The binding site on this PqqD family protein from Bacteriovoracales poses a mixed chemical problem. Helices present hydrophobic side chains among acidic and polar ones, while a neighbouring strand offers backbone groups for hydrogen bonding. A binder, here a 125-residue nanobody, must cover the greasy surface and also compensate the polar groups for the water it displaces. All structures and binding outcomes described here are computed, and none is an experimental measurement.

Target sequence: MKIDLNKDVVYFMDEETLVITDLNADAKAYRVSGSLAKFSYELFQGNSTFTKLSKKFKEDEVKQLKSFLKDLESLSILRLSESAD

Starting nanobody: EVQLVESGGGLVEAGGSLRLSCVASGLPSSIDIMAWFRQVPGQEREFVSHISRDGSSKYYADSVKGRFTISRDNAKNAMYLQMNELKPDDTAVYYCAALWGLGGDYYDPRDYVFWGQGTQVTVSS

This is the structural model for those sequences.
Amino acid sequence: MKIDLNKDVVYFMDEETLVITDLNADAKAYRVSGSLAKFSYELFQGNSTFTKLSKKFKEDEVKQLKSFLKDLESLSILRLSESAD
Amino acid sequence: EVQLVESGGGLVEAGGSLRLSCVASGLPSSIDIMAWFRQVPGQEREFVSHISRDGSSKYYADSVKGRFTISRDNAKNAMYLQMNELKPDDTAVYYCAALWGLGGDYYDPRDYVFWGQGTQVTVSS
């Protein structure tokens, strides 16, 4: 699984919370908390893969990570693609 | 298009009970945590309780433990707060909220991304 952020999406860490802003939607912002915030930040940076980052998580939690990314795709924050890794 | 709608608030005498409901529409399916907060005019929002999607993790503020019970019905996209042994100090506007999160404590209202409009609870002596 690979992700591509849409070009007008910006993100940053506000303390322990990830803030994702869609500049095309009047700068609508989404906040993401907990371990999901750190996971998503590292994934968005592009320095690691979903598979590598998800190793720290339980099987049920990995399902939640995938569901979260699909929701962000539905919100037009990113696109998901198949990965051979 | 995400909407959280609270209901069940009202006026009740001390020692009485109320049941609050929060019905969600358009909520992203990966939202795990839903919560109740309350607010008295002139004060910041106060954490009351939160619950995970499968209901396995429930947490309560110390001031409501043993009196309030949170529950969730995912088939109806609803969350509930059963409030027993109500006290005048429980008087507030009660808000339903939701966030994306995993593996943390979720007592800070700043971490919540979706909010309802609130329902008034008034407890008279």

Numbering runs sequentially along each chain and follows no antibody scheme. At the start, the binder's CDR1 loop meets the target helix bearing S67, F68 and D71, while CDR3 reaches across the target's Y30, S33, S35 and L36. Every replacement is made in the binder, on the current lead, which is initially the starting nanobody.

## Mutant 1

After P28→F + R53→Q + L102→A + Y106→Q, the binder is predicted to bind far more loosely. In the lead, P28 rests against target D71, Y106 against target S33, and L102 against target L36, F57 and E61, while R53 has no lasting partner. Alanine cannot reach as far as leucine, which may matter, but the mutant has no reliable pose from which to assign blame.

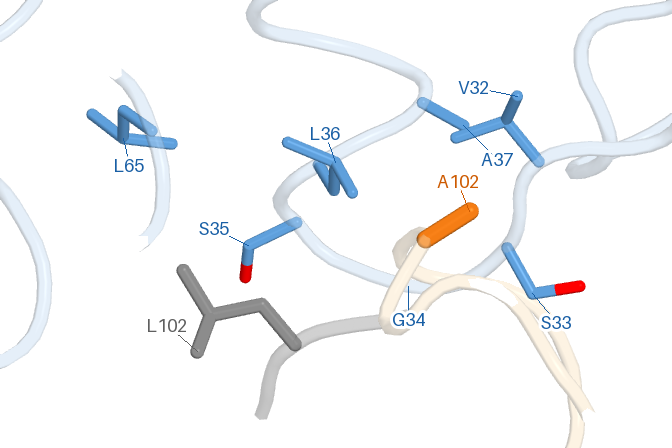
L102→A is overlaid on the earlier pose near target S33, S35 and L36, with the old side chain gray, the new one orange and the target's residues blue. Here and below, any dashes link polar atoms that lie close in one sampled model; some don't hold up in repeat predictions, and the text doesn't count them.

## Mutant 2

The S30→H + G101→S change seems, in the model, to hurt badly. S30 in CDR1 lies against target S67 and F68 and hydrogen-bonds to D71, while G101 in CDR3 only grazes target S33 and L36. Either larger residue could crowd the interface, though the mutant's placement is too uncertain to tell.

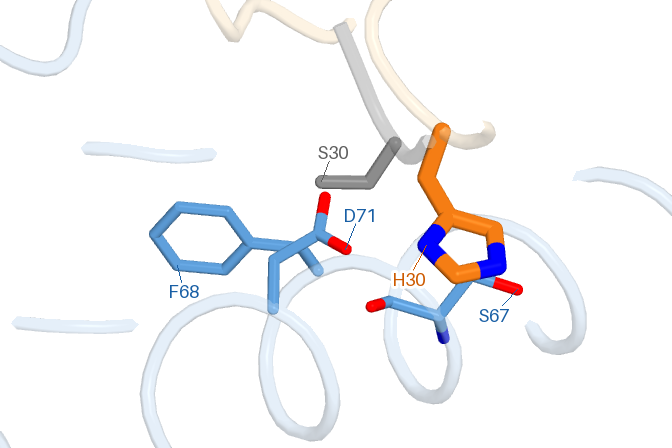
S30→H is shown with target S67, F68 and D71.

## Mutant 3

Think of L102→A + G103→N + D111→I + F114→W as a large downgrade to predicted binding. All lie in CDR3. Besides shortening L102 and enlarging G103 near target S35, they remove the carboxylate that hydrogen-bonds to target T17 and enlarge the ring resting on target Y30. No convincing complex emerges to separate these effects.

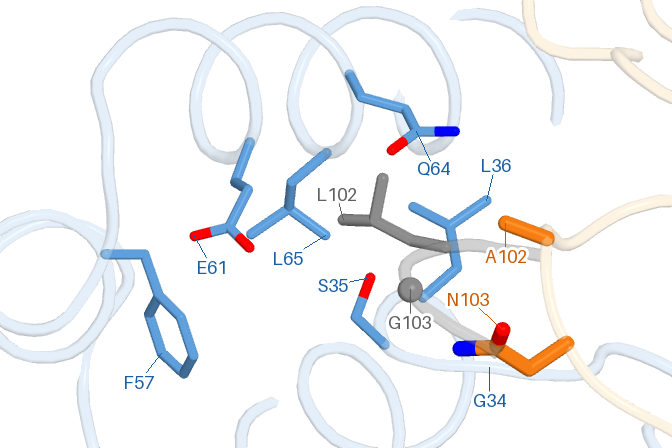
L102→A and G103→N are shown near target S35, L36, F57 and E61.

## Mutant 4

For R53→L + L102→S + G103→E + R110→Y, the computed verdict against the current lead is far worse. The lead's R110 makes a backbone hydrogen bond to target R31, and its L102 covers a largely hydrophobic patch. Serine would cover that patch poorly, and glutamate at 103 might be repelled by target E61. Without a dependable pose, both ideas remain inferences.

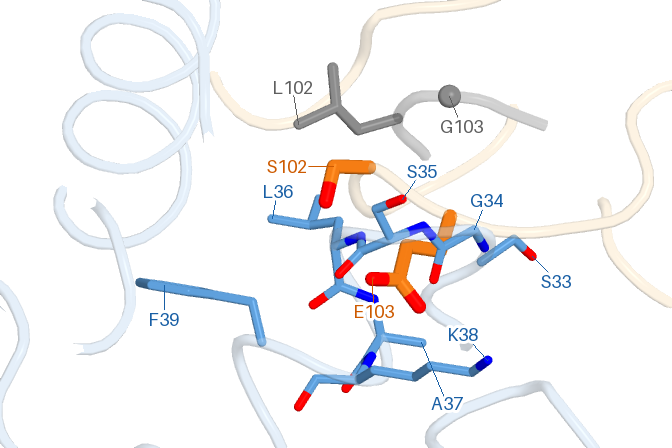
L102→S and G103→E are overlaid on the earlier pose near target S33, G34, S35 and L36.

## Mutant 5

The D32→Y + F114→N mutant is set against the current lead, and its predicted binding is far inferior. D32 in CDR1 only brushes target Q64, whereas F114 lies against target Y30. Losing that aromatic pairing is a plausible cost, but the mutant cannot be placed with confidence, and the new tyrosine may also interfere.

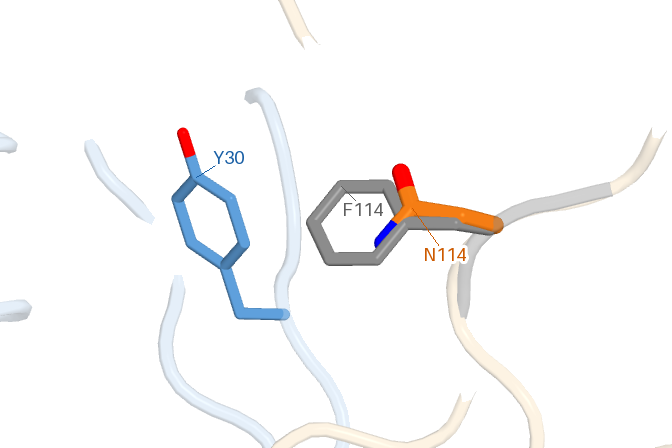
F114→N is overlaid on the earlier pose beside target Y30.

## Mutant 6

After S29→P, the binder is expected to bind about as before. Serine hydrogen-bonds to target D71 through both backbone and side chain. Proline has neither an amide hydrogen nor a hydroxyl, and it only skims target S67 and D71. These bonds therefore appear dispensable, perhaps because the binder's S30 also engages D71. The lead keeps serine.

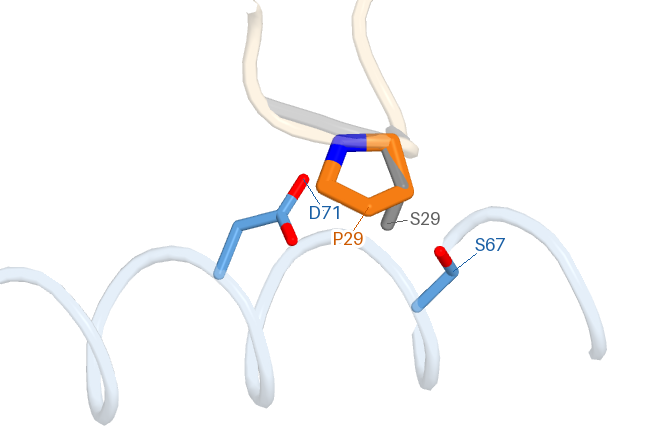
S29→P is shown with target S67 and D71.

## Mutant 7

The P28→Q + S30→F + D32→N + G101→D change seems to hurt predicted binding severely. It remodels the CDR1 stretch facing target Q64 through D71 and puts a charge where G101 approaches target L36. Phenylalanine at 30 cannot offer D71 a hydroxyl, a possible cause that the unresolved pose leaves unconfirmed.

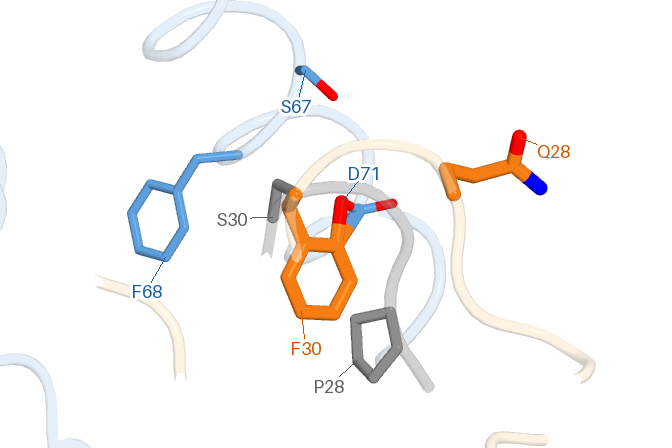
S30→F and P28→Q are shown with target S67, F68 and D71.

## Mutant 8

Think of D111→S as a neutral replacement for predicted binding. The aspartate hydrogen-bonds to target T17 and leans on S33, while the shorter serine makes a backbone hydrogen bond to S33 instead. Neither the charge nor the link to T17 appears essential. The lead is unchanged.

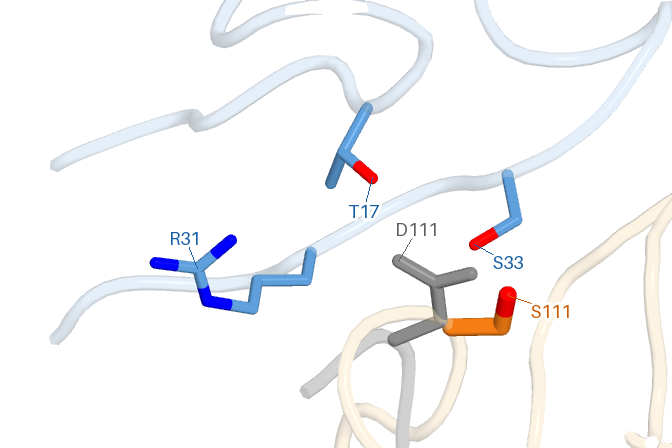
D111→S is shown with target T17, R31 and S33.

## Mutant 9

For I31→F + G103→A, the prediction relative to the current lead is worse. I31 in CDR1 makes only glancing contact with target D71, as G103 does with target S35. The mutant lacks a trustworthy pose, and such faint contacts do not explain the loss.

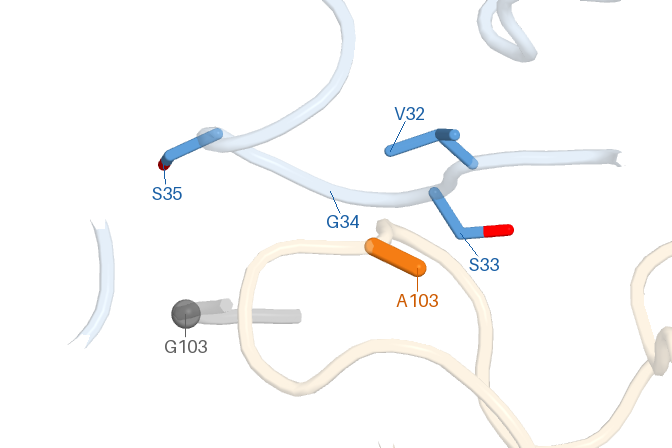
G103→A is overlaid on the earlier pose near target V32, S33, G34 and S35.

## Mutant 10

The V113→A mutant is compared with the current lead, and its computed binding proves superior. Valine in CDR3 brushes target Y30 and R31, and alanine only R31. The gains appear elsewhere: W100 now reaches target L72, L102 rests on target S35, and D111 adds a backbone hydrogen bond to target S33. Removing a branched side chain may let the loop settle more closely. This mutant becomes the lead.

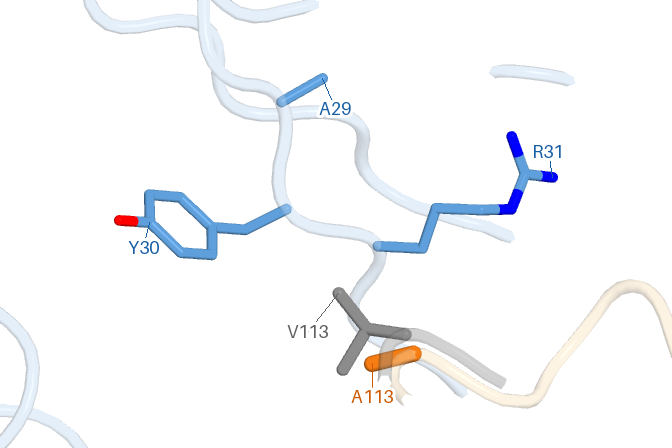
V113→A is shown with target A29, Y30 and R31.

## Mutant 11

After S30→D + D32→Q + L102→Y + R110→G, the binder is predicted to hold far more weakly. Aspartate at 30 would face the like charge of target D71, tyrosine may overfill the space L102 occupies, and glycine forfeits the salt bridge that R110 makes with target E15 in this lead. No credible pose distinguishes among these possibilities.

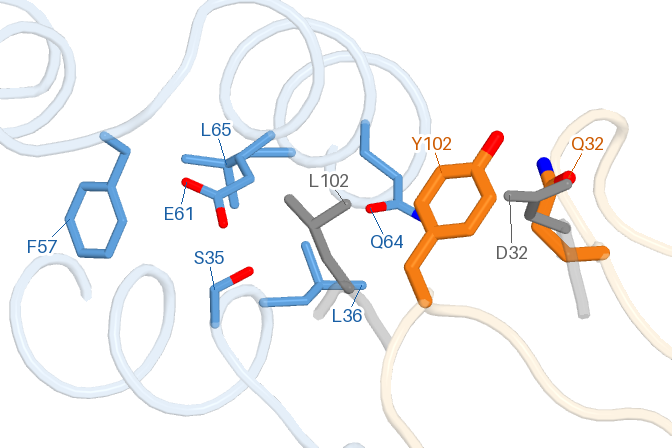
L102→Y and D32→Q are shown near target L36, F57, E61 and Q64.

## Mutant 12

The W100→Y + G103→E + R110→S + D111→N change seems to do great harm to modelled binding. W100 in CDR3 spans target Y30, F68, L72 and L75, and its backbone pairs with that of target S33. A smaller, more polar ring may cover this surface less well. The mutant also loses the R110 charge and finds no settled pose, so the cause stays open.

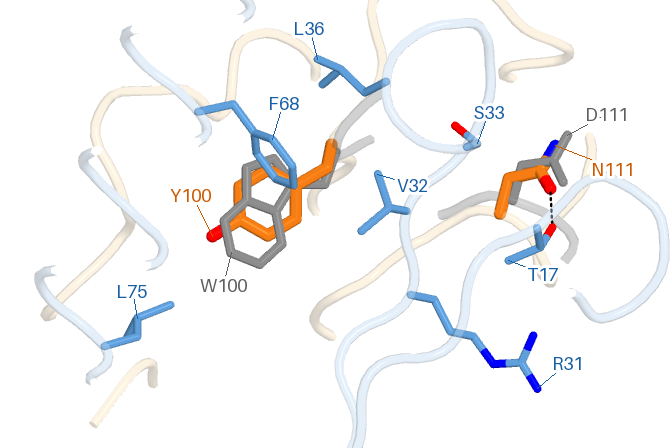
W100→Y and D111→N are shown near target T17, S33, F68 and L75.

## Mutant 13

Think of K58→T + D111→N as neutral for predicted binding. Position 58 in CDR2 has no stable target contact with either residue. Asparagine at 111 preserves the hydrogen bonds to target T17 and S33, again suggesting that the charge is unnecessary. Neither replacement is kept.

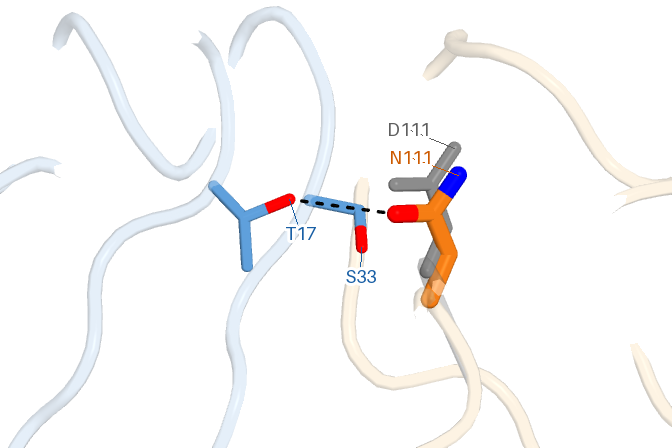
D111→N is shown with target T17 and S33.

## Mutant 14

For S29→Q + W100→I, the computed outcome against the current lead is far worse, with no well-defined complex. S29 hydrogen-bonds to target S67 and D71 in the lead, but that position tolerated proline earlier, so suspicion falls mainly on position 100. Isoleucine is hydrophobic, yet probably too small to span the surface from target Y30 to L75.

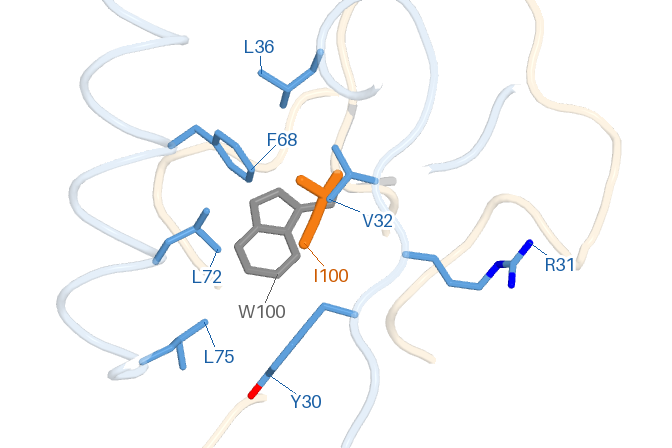
W100→I is shown with target Y30, F68, L72 and L75.

## Mutant 15

The P28→N + S30→W + W100→V + L102→G mutant is set against the current lead, and its modelled binding is far inferior. It shrinks the CDR3 side chains that cover target F68 and L36 while adding bulk beside target D71. Lost hydrophobic burial and crowding are both plausible, but the mutant's position on the target is undetermined.

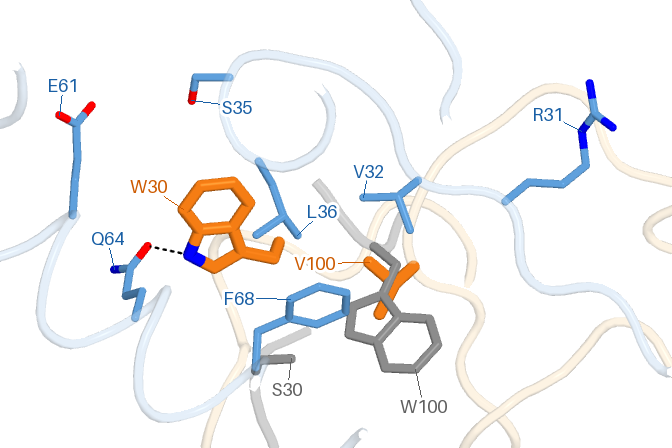
W100→V and S30→W are shown near target V32, L36, Q64 and F68.

## Mutant 16

After G104→A + D108→N, the binder is predicted to bind more tightly. Neither original CDR3 residue has a persistent target contact. The new methyl group at 104 lies against target S33, N108 remains without a partner, and L102 gives up its packing against target S35. Alanine may fill a small gap and stiffen the loop, although the lost charge at 108 could also contribute. Both replacements enter the lead.

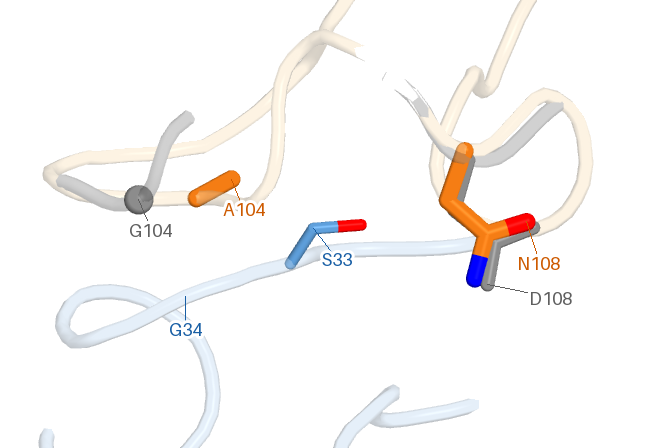
G104→A and D108→N are shown with target S33 and G34.

## Mutant 17

The P28→F + S29→Y + W100→F + A113→P change seems to hurt greatly in the prediction. It puts bulky rings beside target D71, trims the indole covering target F68 and L75, and constrains the backbone near target R31. With no reliable pose, the result fits a preference for tryptophan at 100 but cannot establish one.

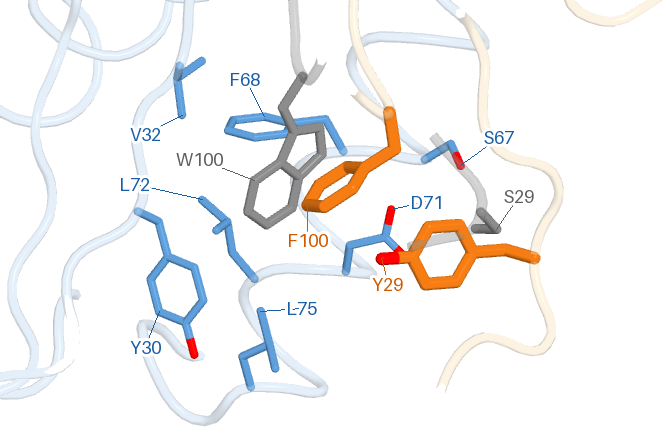
W100→F and S29→Y are overlaid on the earlier pose near target Y30, F68, D71 and L75.

## Mutant 18

Think of S56→T + G103→N + Y107→I + D111→S as an upgrade to predicted binding. Where G103 only skimmed target G34 and S35, asparagine hydrogen-bonds to S35 and E61, its neutral amide suiting both a hydroxyl and a carboxylate. S111 keeps the backbone bond to target S33 but drops the bond to T17, and R110 loses its backbone bond to target R31. Positions 56 and 107 stay clear of the target.

N103 is the likeliest contributor, although it is never tested alone. Its presence here suggests that the loss in mutant 3 came from its companions. All four replacements are carried forward.

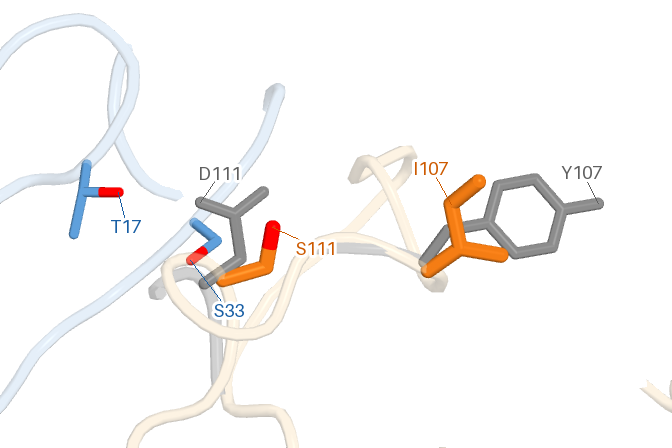
D111→S and Y107→I are shown with target T17 and S33.

## Mutant 19

For S30→P, the prediction against the current lead is far worse. Serine hydrogen-bonds to target Q64 and D71 and fits against S67 and F68. Proline retains only the F68 contact, and the neighbouring S29 also loses a hydrogen bond to D71. Proline was tolerated at 29, so the contrast points to S30 as the principal CDR1 anchor.

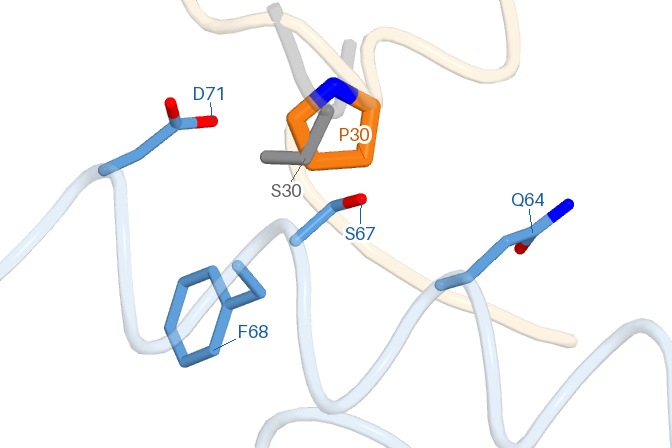
S30→P is shown with target Q64, S67, F68 and D71.

## The resulting design and its lessons

The best design is mutant 18, which carries S56→T + G103→N + G104→A + Y107→I + D108→N + D111→S + V113→A. It has a confidently modelled interface and is predicted to bind far better than the starting nanobody.

Final nanobody: EVQLVESGGGLVEAGGSLRLSCVASGLPSSIDIMAWFRQVPGQEREFVSHISRDGTSKYYADSVKGRFTISRDNAKNAMYLQMNELKPDDTAVYYCAALWGLNADYINPRSYAFWGQGTQVTVSS

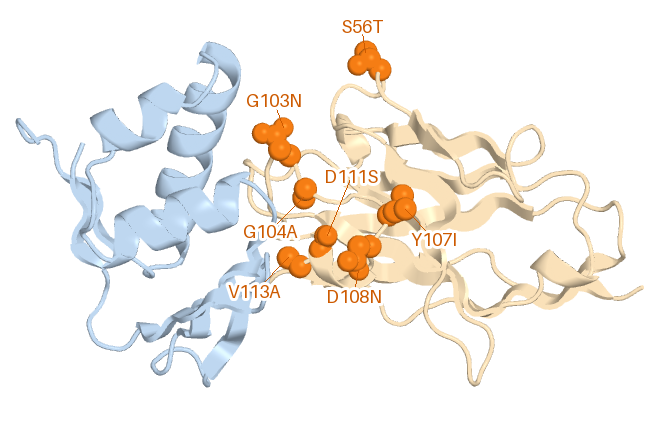
The whole final complex is shown with the target pale blue, the binder pale orange and side chains that differ from the start as orange spheres.

The predictions favor a small hydrogen-bond donor at binder position 30, where serine offers both hydroxyl and backbone to target D71. They favor tryptophan at 100 over target Y30, F68, L72 and L75, and leucine at 102 against target L36 and F57, with the backbone of this stretch bonded to target S33 and S35. Phenylalanine at 114 adds contact with target Y30. Every mutant altering 100, 102 or 114 fares far worse, though always with other replacements present.

Around these anchors, the predictions favor modest side chains: alanine at 113 and, less certainly, alanine at 104 and a neutral amide at 103 facing target S35 and E61. Position 111 accepts aspartate, asparagine or serine, and position 29 tolerates proline. They argue against proline at 30 and, on the weaker evidence of combined replacements, against bulk or negative charge there, glutamate at 103, and any shrinking of the hydrophobic side chains at 100 and 102.